# Shaping a minibinder against FliW

The target is FliW, a flagellar assembly protein from Bacillus. Its site spans helices, strands and loops, mixing hydrophobic side chains with charged ones. The binder has 63 residues, arranged as a long opening loop, two helices and a short tail.

Target sequence: MMKLVTKYHGKIEIEQSEVIHFPKGIPAFEEEQEFILLQLTDEKIYYILQSVKTPDLGFVVTDPFLFFKDYDFQLDESTVKALDLKSPTDVKILTIVSVRDPFSNSTANLQAPIVINANKNRAKQVVLNVENYHTKHRLFNEIPVGSEG

Starting binder: MKNSPFRKSRKNRVSGLYDDEEEYEEALEFVEKLEKEAGKETPLVIRIFKKLLKVIEKLGIFF

Predicted complex (target, then binder):
Amino acid sequence: MMKLVTKYHGKIEIEQSEVIHFPKGIPAFEEEQEFILLQLTDEKIYYILQSVKTPDLGFVVTDPFLFFKDYDFQLDESTVKALDLKSPTDVKILTIVSVRDPFSNSTANLQAPIVINANKNRAKQVVLNVENYHTKHRLFNEIPVGSEG
Amino acid sequence: MKNSPFRKSRKNRVSGLYDDEEEYEEALEFVEKLEKEAGKETPLVIRIFKKLLKVIEKLGIFF
Repeated sequence: MMKLVTKYHGKIEIEQSEVIHFPKGIPAFEEEQEFILLQLTDEKIYYILQSVKTPDLGFVVTDPFLFFKDYDFQLDESTVKALDLKSPTDVKILTIVSVRDPFSNSTANLQAPIVINANKNRAKQVVLNVENYHTKHRLFNEIPVGSEG
Repeated sequence: MKNSPFRKSRKNRVSGLYDDEEEYEEALEFVEKLEKEAGKETPLVIRIFKKLLKVIEKLGIFF
């Protein structure tokens, strides 16, 4: 058991085996190499990817496949090698969520998913080279709207 | 584009990330409900939105 100080969850105790290592950090945060996933909702939809060393650094994340039925991409060989992926069952995918007001305007970054080797707890944020994936895709892209303004 | 074992989509996420198909189905049903209500101020939408907003206000990294 290790103790962790977080801005949102306060002081918590975690198992060291829960720590997810980002060998190259996250873009713009390359010196942040250890994170943990903390559940936000009972429905296991939203999480915080929380920095272990920096209490006020974290990202709201979710499983994009719950929201985007057509989301589909191939991991490149450099990612497979960097994360030491051995089996497709090792792979966990999360995307960063930008929460907006109103909530129906909230978005996910489908261009740069976080790819996790769940067996080794190693991860990388990967920038996809897929033309239709951008940094802001509405989570609720099938919401009925009235006439255009 | 070959069918690589490391291709990820909704169809093959259950095999890796949610070992329990029932848990995935429950999450998907919840998201579908949330999608239908997201443009409205239902108790569900308000509860989820308030929790997420509280997190963002405490974290200095915006999105």

All structures and binding outcomes here are computed rather than measured. Each trial changes the current lead, the best binder so far.

## Trial 1: Y24->I, L28->W, K54->W

Binder Y24 and L28, in the first helix, rest against target L66, while binder K54, in the second, grazes target Y8. Might Y24->I, L28->W and K54->W make this a weaker binder?

Yes, it is predicted to be weaker. Binder W28 keeps target L66 and W54 settles against target Y8, but I24 nearly loses L66. The shorter reach at position 24 may be costly, though the changes cannot be separated. The starting design remains the current lead.

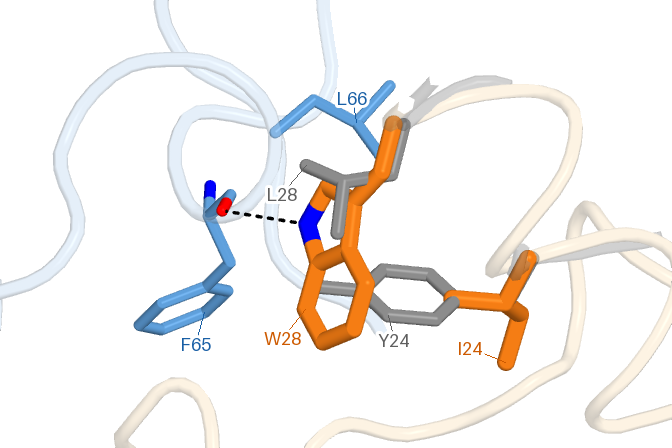
L28->W and Y24->I, with old side chains gray, new ones orange, and target F65 and L66 blue. Throughout, dashed lines are the polar contacts of just the one model drawn; the discussion ignores those that don't recur across predictions.

## Trial 2: L52->V

Binder L52, in the second helix, sits among target Y46, V99 and F103. Does L52->V reduce the binder's hold?

Yes, the predicted hold is reduced. Valine touches target L40 and V99 but loses Y46 and F103. It probably lacks the length to fill this aromatic hollow, and leucine stays.

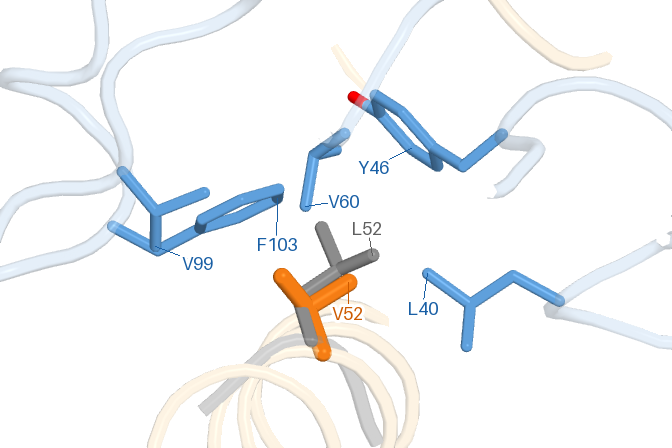
L52->V among target L40, Y46, V99 and F103.

## Trial 3: E35->H

Binder E35, in the first helix, lies against target F140. Assume E35->H is introduced: is binding predicted to drop?

No, it is predicted to stay level. Histidine meets the same ring, suggesting that this contact needs no negative charge. The change is not kept.

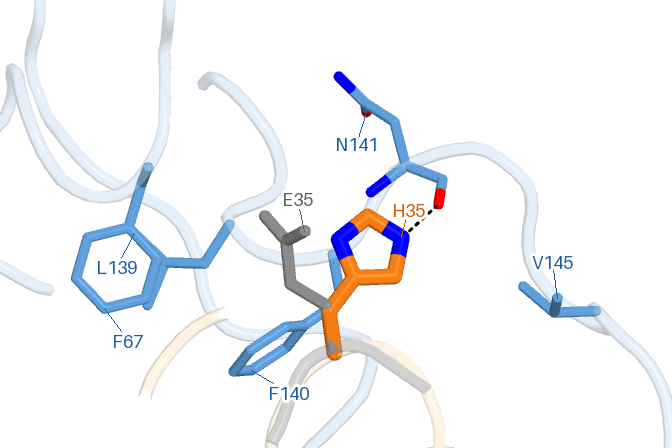
E35->H near target F67, L139 and F140.

## Trial 4: A38->V, G39->E

Late in the first helix, binder A38 touches target S104 and F140, and binder G39 skims S104. Do A38->V and G39->E improve binding?

Yes, predicted binding improves, and both enter the current lead. Valine additionally reaches target F103, which binder L34 releases, and glutamate hydrogen-bonds to target S104. Fuller packing between the phenylalanines or the new bond could be responsible.

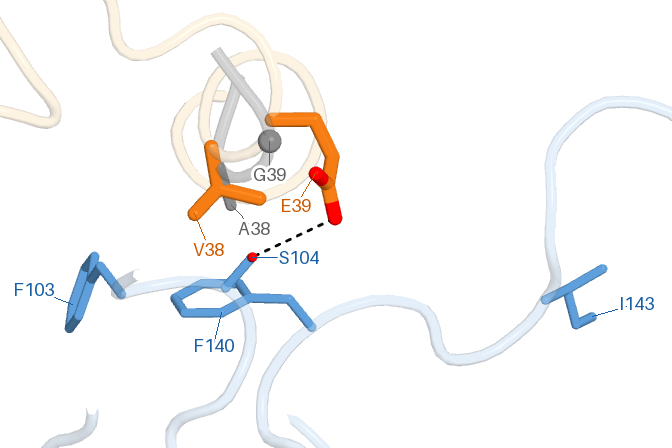
A38->V and G39->E beside target F103, S104 and F140.

## Trial 5: K8->F

In the opening loop, binder K8 lies against target F73, V91 and I93, pairs backbones with F73, and hydrogen-bonds to the backbone of target P88. Is the K8->F variant a stronger binder?

Yes, it is predicted to be stronger and becomes the current lead. Phenylalanine keeps the backbone pairing and nestles among target F65, F73, L75, P88 and V91. So hydrophobic a pocket likely suits a ring better than a charged amine. The gain comes even though binder E39 loses its bond to target S104.

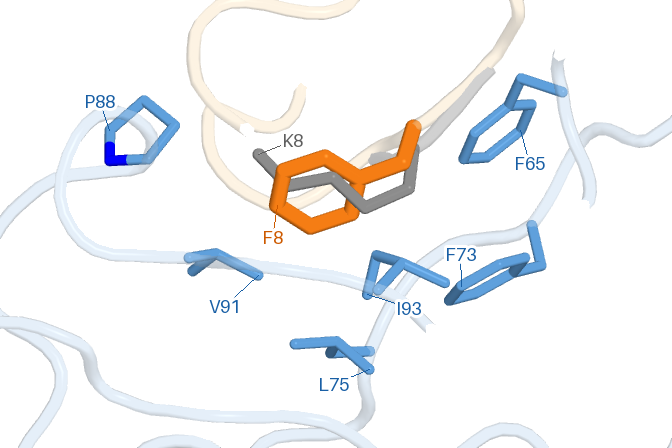
K8->F among target F65, F73, L75, P88 and V91.

## Trial 6: K36->Y, F49->V

Binder K36 has no lasting target contact, while F49, in the second helix, covers target V99, R100, D101 and F103. Would K36->Y with F49->V weaken binding?

Yes, modelled binding weakens, and both are dropped. Tyrosine finds no partner, and valine retains only target F103. Lost coverage of the target loop is the likelier cause.

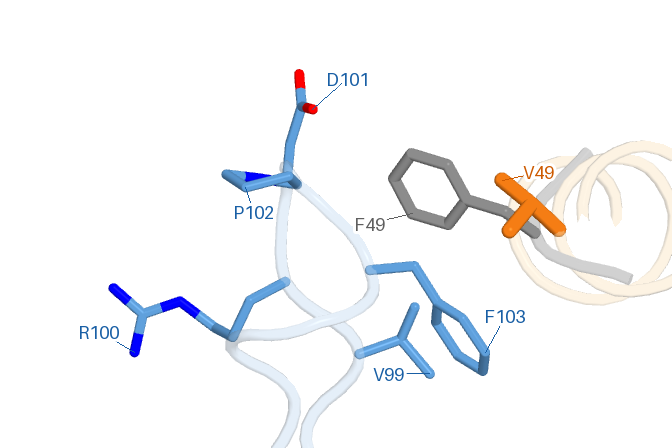
F49->V beside target V99 through F103.

## Trial 7: S4->E, F49->Y

Binder S4, in the opening loop, touches target Q74, and binder F49 covers target V99, R100, D101 and F103. Do S4->E and F49->Y loosen the hold?

No, the predicted hold is about the same, and neither is kept. Glutamate still meets target Q74. Tyrosine retains target V99 and F103 and hydrogen-bonds to the R100 backbone, perhaps trading some packing for a polar contact of similar worth.

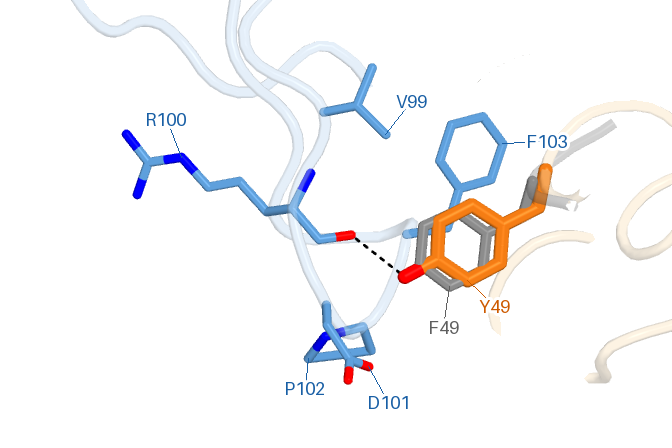
F49->Y beside target V99, R100 and F103.

## Trial 8: S15->M, K51->W

Binder loop residue S15 brushes target V91. Binder K51, in the second helix, leans on target L40 and hydrogen-bonds to its backbone. With S15->M and K51->W, is binding predicted to drop?

Yes, it is predicted to drop, so the current lead stands. Methionine makes no stable contact. Tryptophan touches target L40 and T41 and bonds to Y8, but gives up the backbone bond. Its bulk may suit this spot poorly, though methionine could share the blame.

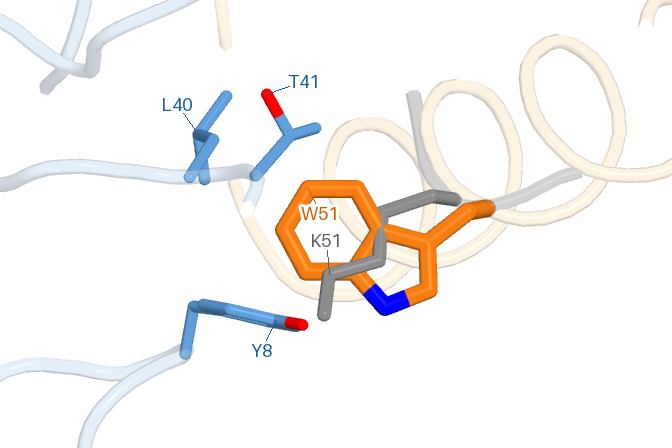
K51->W near target Y8, L40 and T41.

## Trial 9: F49->L, K51->R

Binder F49 spans the target surface from V99 to F103, and binder K51 bonds to the backbone of target L40. Do F49->L and K51->R improve binding?

No, the prediction is roughly neutral, and neither is kept. Arginine preserves the bond and touches target Y8. Leucine holds target D101 and F103, while binder V45 and L53 pick up target F103 and V99, respectively, possibly compensating for the missing ring.

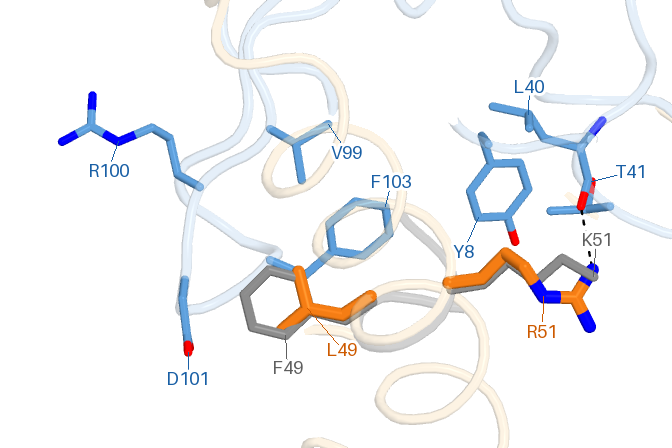
F49->L and K51->R with target Y8, L40, D101 and F103.

## Trial 10: R13->G, E35->D, F62->Y

Binder loop residue R13 forms a salt bridge with target D63 and touches F65. Binder E35 meets target F140, and F62, in the binder's tail, has no steady partner. Is the variant with R13->G, E35->D and F62->Y stronger?

No, it is expected to bind about as well and is set aside. Glycine loses arginine's contacts, aspartate adds a bond to the backbone of target N141, and tyrosine stays unengaged. The salt bridge seems either dispensable or offset.

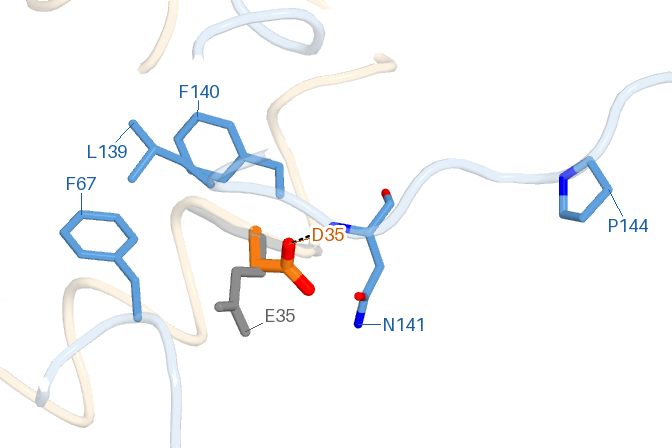
E35->D near target F140 and N141.

## Trial 11: R10->D, R47->D, K51->I

Binder loop residue R10 bonds to the backbones of target F65 and L66. In the second helix, binder R47 pairs with target E43, and binder K51 bonds to target L40. Might R10->D, R47->D and K51->I make a weaker binder?

Yes, a weaker one is predicted, and it is discarded. All these polar links vanish, although D10 still touches target K69 and I51 target L40. Neither aspartate nor isoleucine offers a side-chain donor to backbone carbonyls, which plausibly matters, but individual costs are unresolved.

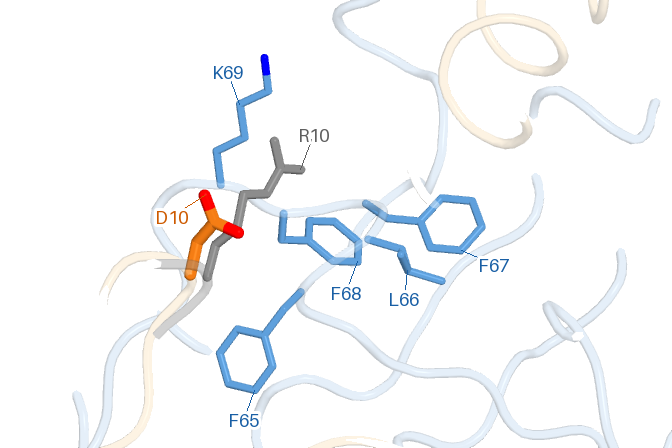
R10->D beside target F65, L66 and K69.

## Trial 12: K36->R

Binder K36, in the first helix, makes no sustained contact. Does K36->R reduce the hold?

No, the computed hold is essentially unaffected. Arginine keeps the charge and likewise finds no partner, so lysine stays.

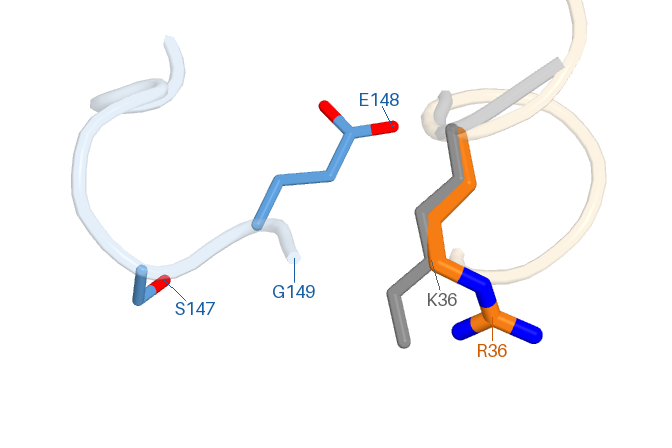
K36->R with target S147, E148 and G149.

## Trial 13: G16->A, K33->R, F63->Q

Binder loop residue G16 grazes target V91 and K92. Binder K33, in the first helix, has no regular partner, and the terminal F63 skims target I96. Given G16->A, K33->R and F63->Q, is binding predicted to drop?

No, it is predicted to rise, and all three join the current lead. Alanine fits against target D90 and K92 and pairs backbones with V91. Nearby, binder L17 gains target K92, and binder Y18 bonds to target D63 instead of K44. Arginine stays unengaged, and glutamine only brushes target S98 and R100. Alanine, being less flexible than glycine, may steady the loop, though it is not tested alone.

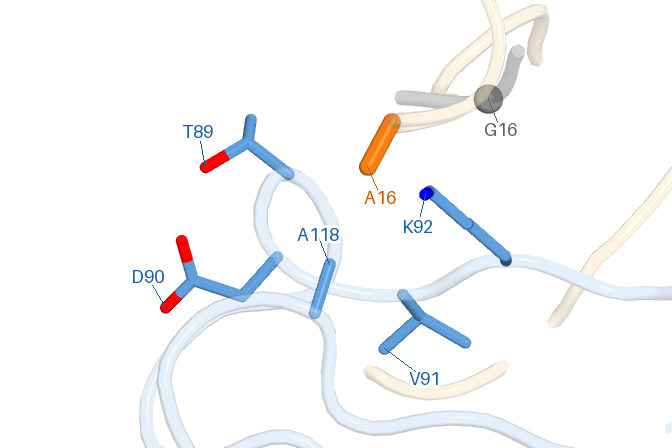
G16->A beside target D90, V91 and K92.

## Trial 14: S9->A, I56->V, L59->Y

Binder S9 touches target D72, binder I56 touches target V99, and tail residue L59 meets target I48, D56 and G58. Do S9->A, I56->V and L59->Y improve binding?

No, they are roughly neutral in the prediction and are not kept. The smaller residues retain their partners. Tyrosine adds contact with target K7 and Y8 and bonds to Q50 and the Y8 backbone. Binder K51 meanwhile loses its bond to target L40, perhaps offsetting the gains.

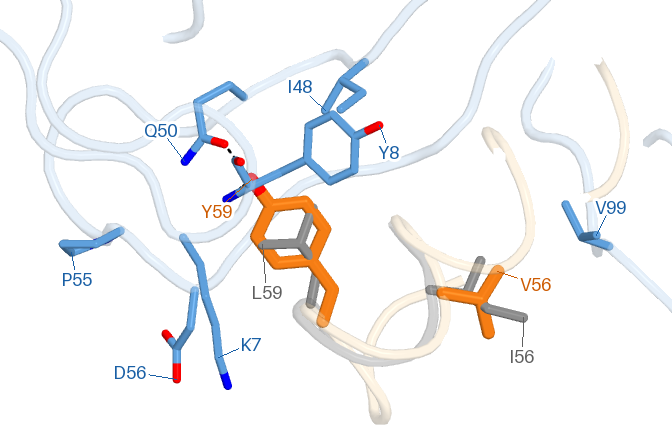
L59->Y and I56->V with target Y8, Q50 and V99.

## Trial 15: P5->E, R13->F

In the opening loop, binder P5 rests on target P88, while binder R13 now lacks a steady contact. Is the variant with P5->E and R13->F stronger?

No, it is predicted to bind about as well, and the current lead stands. Glutamate only grazes target K86 and P88. Phenylalanine reaches target F65, V91 and I93, but binder F6 loses V91 and binder F8 loses I93. The rings may compete for one surface.

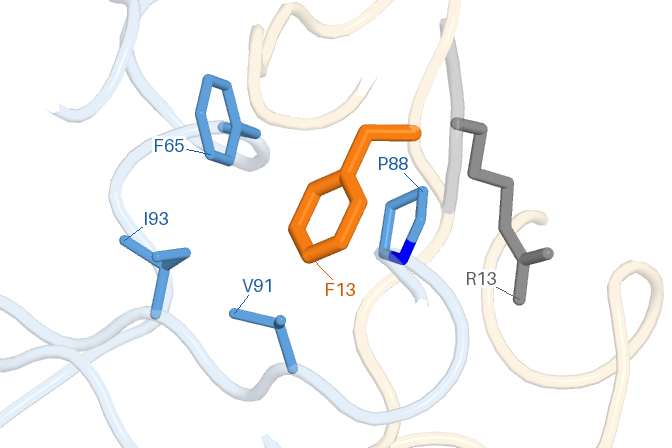
R13->F near target F65, V91 and I93.

## Trial 16: R13->F

Binder R13 again starts without a stable partner. Would R13->F alone make a weaker binder?

Not weaker, just equivalent in the prediction, so arginine stays. The ring again meets target F65, V91 and I93, while binder F6, V14 and Y18 lose contacts. It appears to redistribute packing without adding to it.

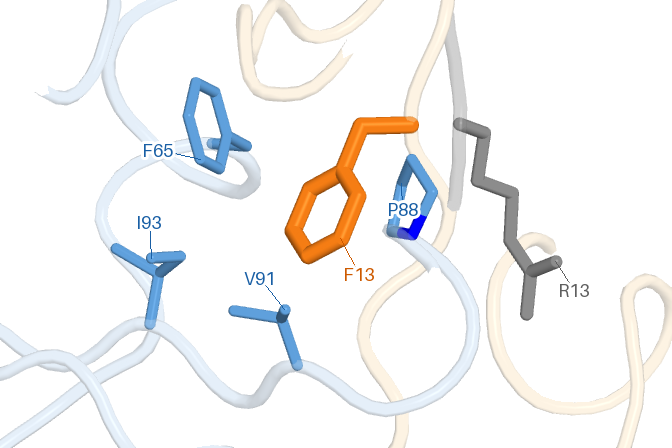
R13->F with target F65, P88, V91 and I93.

## Trial 17: P5->E, E39->K, L59->F

Binder P5 touches target P88, binder E39 skims target S104, and binder L59 meets target I48, D56 and G58. Do P5->E, E39->K and L59->F reduce the hold?

No, the modelled hold is much the same, and none is kept. Glutamate retains target P88, lysine forms a salt bridge with target E142, and phenylalanine adds target Q50 and L57. The contacts do not explain why no gain follows.

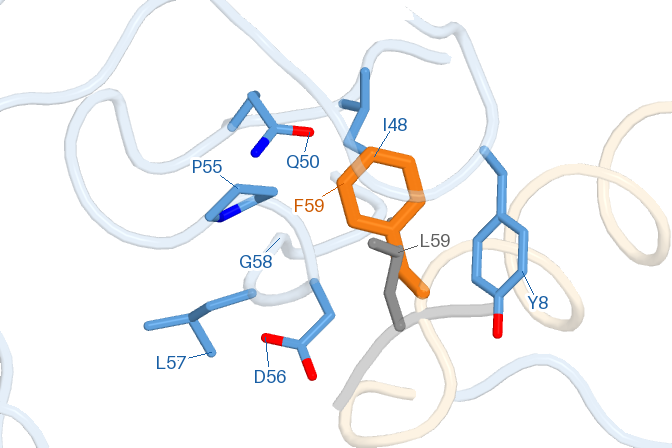
L59->F among target I48, Q50, D56, L57 and G58.

## Trial 18: V14->M, V38->A, I48->L

Binder loop residue V14 touches target P88 and T89. On the helices, binder V38 meets target F103, S104 and F140, and binder I48 meets target T41, Y46 and F103. Assuming V14->M, V38->A and I48->L, is binding predicted to drop?

Yes, a drop is predicted, and all are discarded. Methionine loses target P88, alanine loses target F103, and leucine loses target T41. Side chains that branch close to the backbone may fit these spots better, though any one loss could dominate.

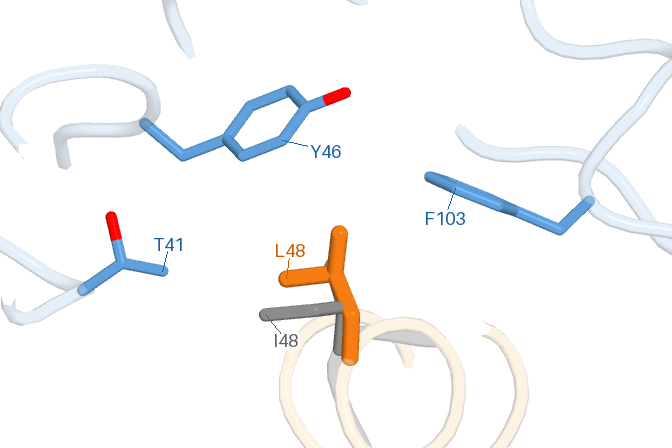
I48->L beside target T41, Y46 and F103.

## Trial 19: P5->E

Binder P5 lies against target P88. Does P5->E alone improve binding?

No, it is predicted to be roughly neutral, and proline stays. Glutamate makes only glancing contact with target K86 and P88, while binder N3 reaches target E77. The proline contact seems to matter little.

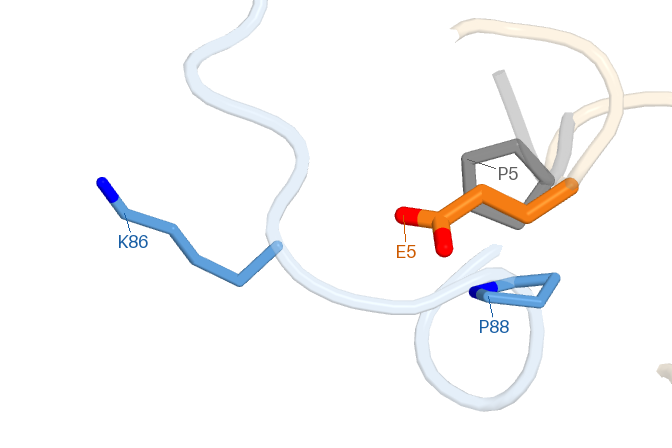
P5->E near target K86 and P88.

## The resulting design and its interface

The best design comes from trial 13 and carries K8->F, G16->A, K33->R, A38->V, G39->E and F63->Q. It is predicted to bind far better than the start, with a confidently modelled interface.

Final binder: MKNSPFRFSRKNRVSALYDDEEEYEEALEFVERLEKEVEKETPLVIRIFKKLLKVIEKLGIFQ

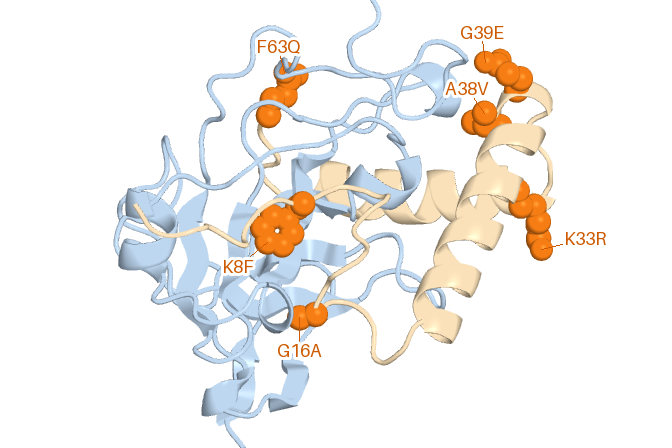
The final complex, with the target pale blue, the binder pale orange, and side chains that differ from the start as orange spheres.

In the binder's opening loop, the predictions favor hydrophobic packing joined to backbone pairing. Phenylalanine at position 8, in the pocket around target F73, is the only gain isolated to one change. Binder F6, never varied, pairs similarly with target L75. Alanine at 16 and a donor such as arginine at 10 also look favorable, on evidence from combined changes.

On the helices, the predictions favor close hydrophobic fit around target F103: valine at binder position 38, isoleucine at 48, leucine at 52, and an aromatic residue or leucine at 49. At 51, lysine or arginine can reach the backbone of target L40.

They argue against valine at 52 and, less directly, against valine at 49, aspartate at 10 and 47, and tryptophan or isoleucine at 51. Binder positions 5, 13, 35 and 59 tolerate the substitutions tried, but extra contacts there bring no predicted gain.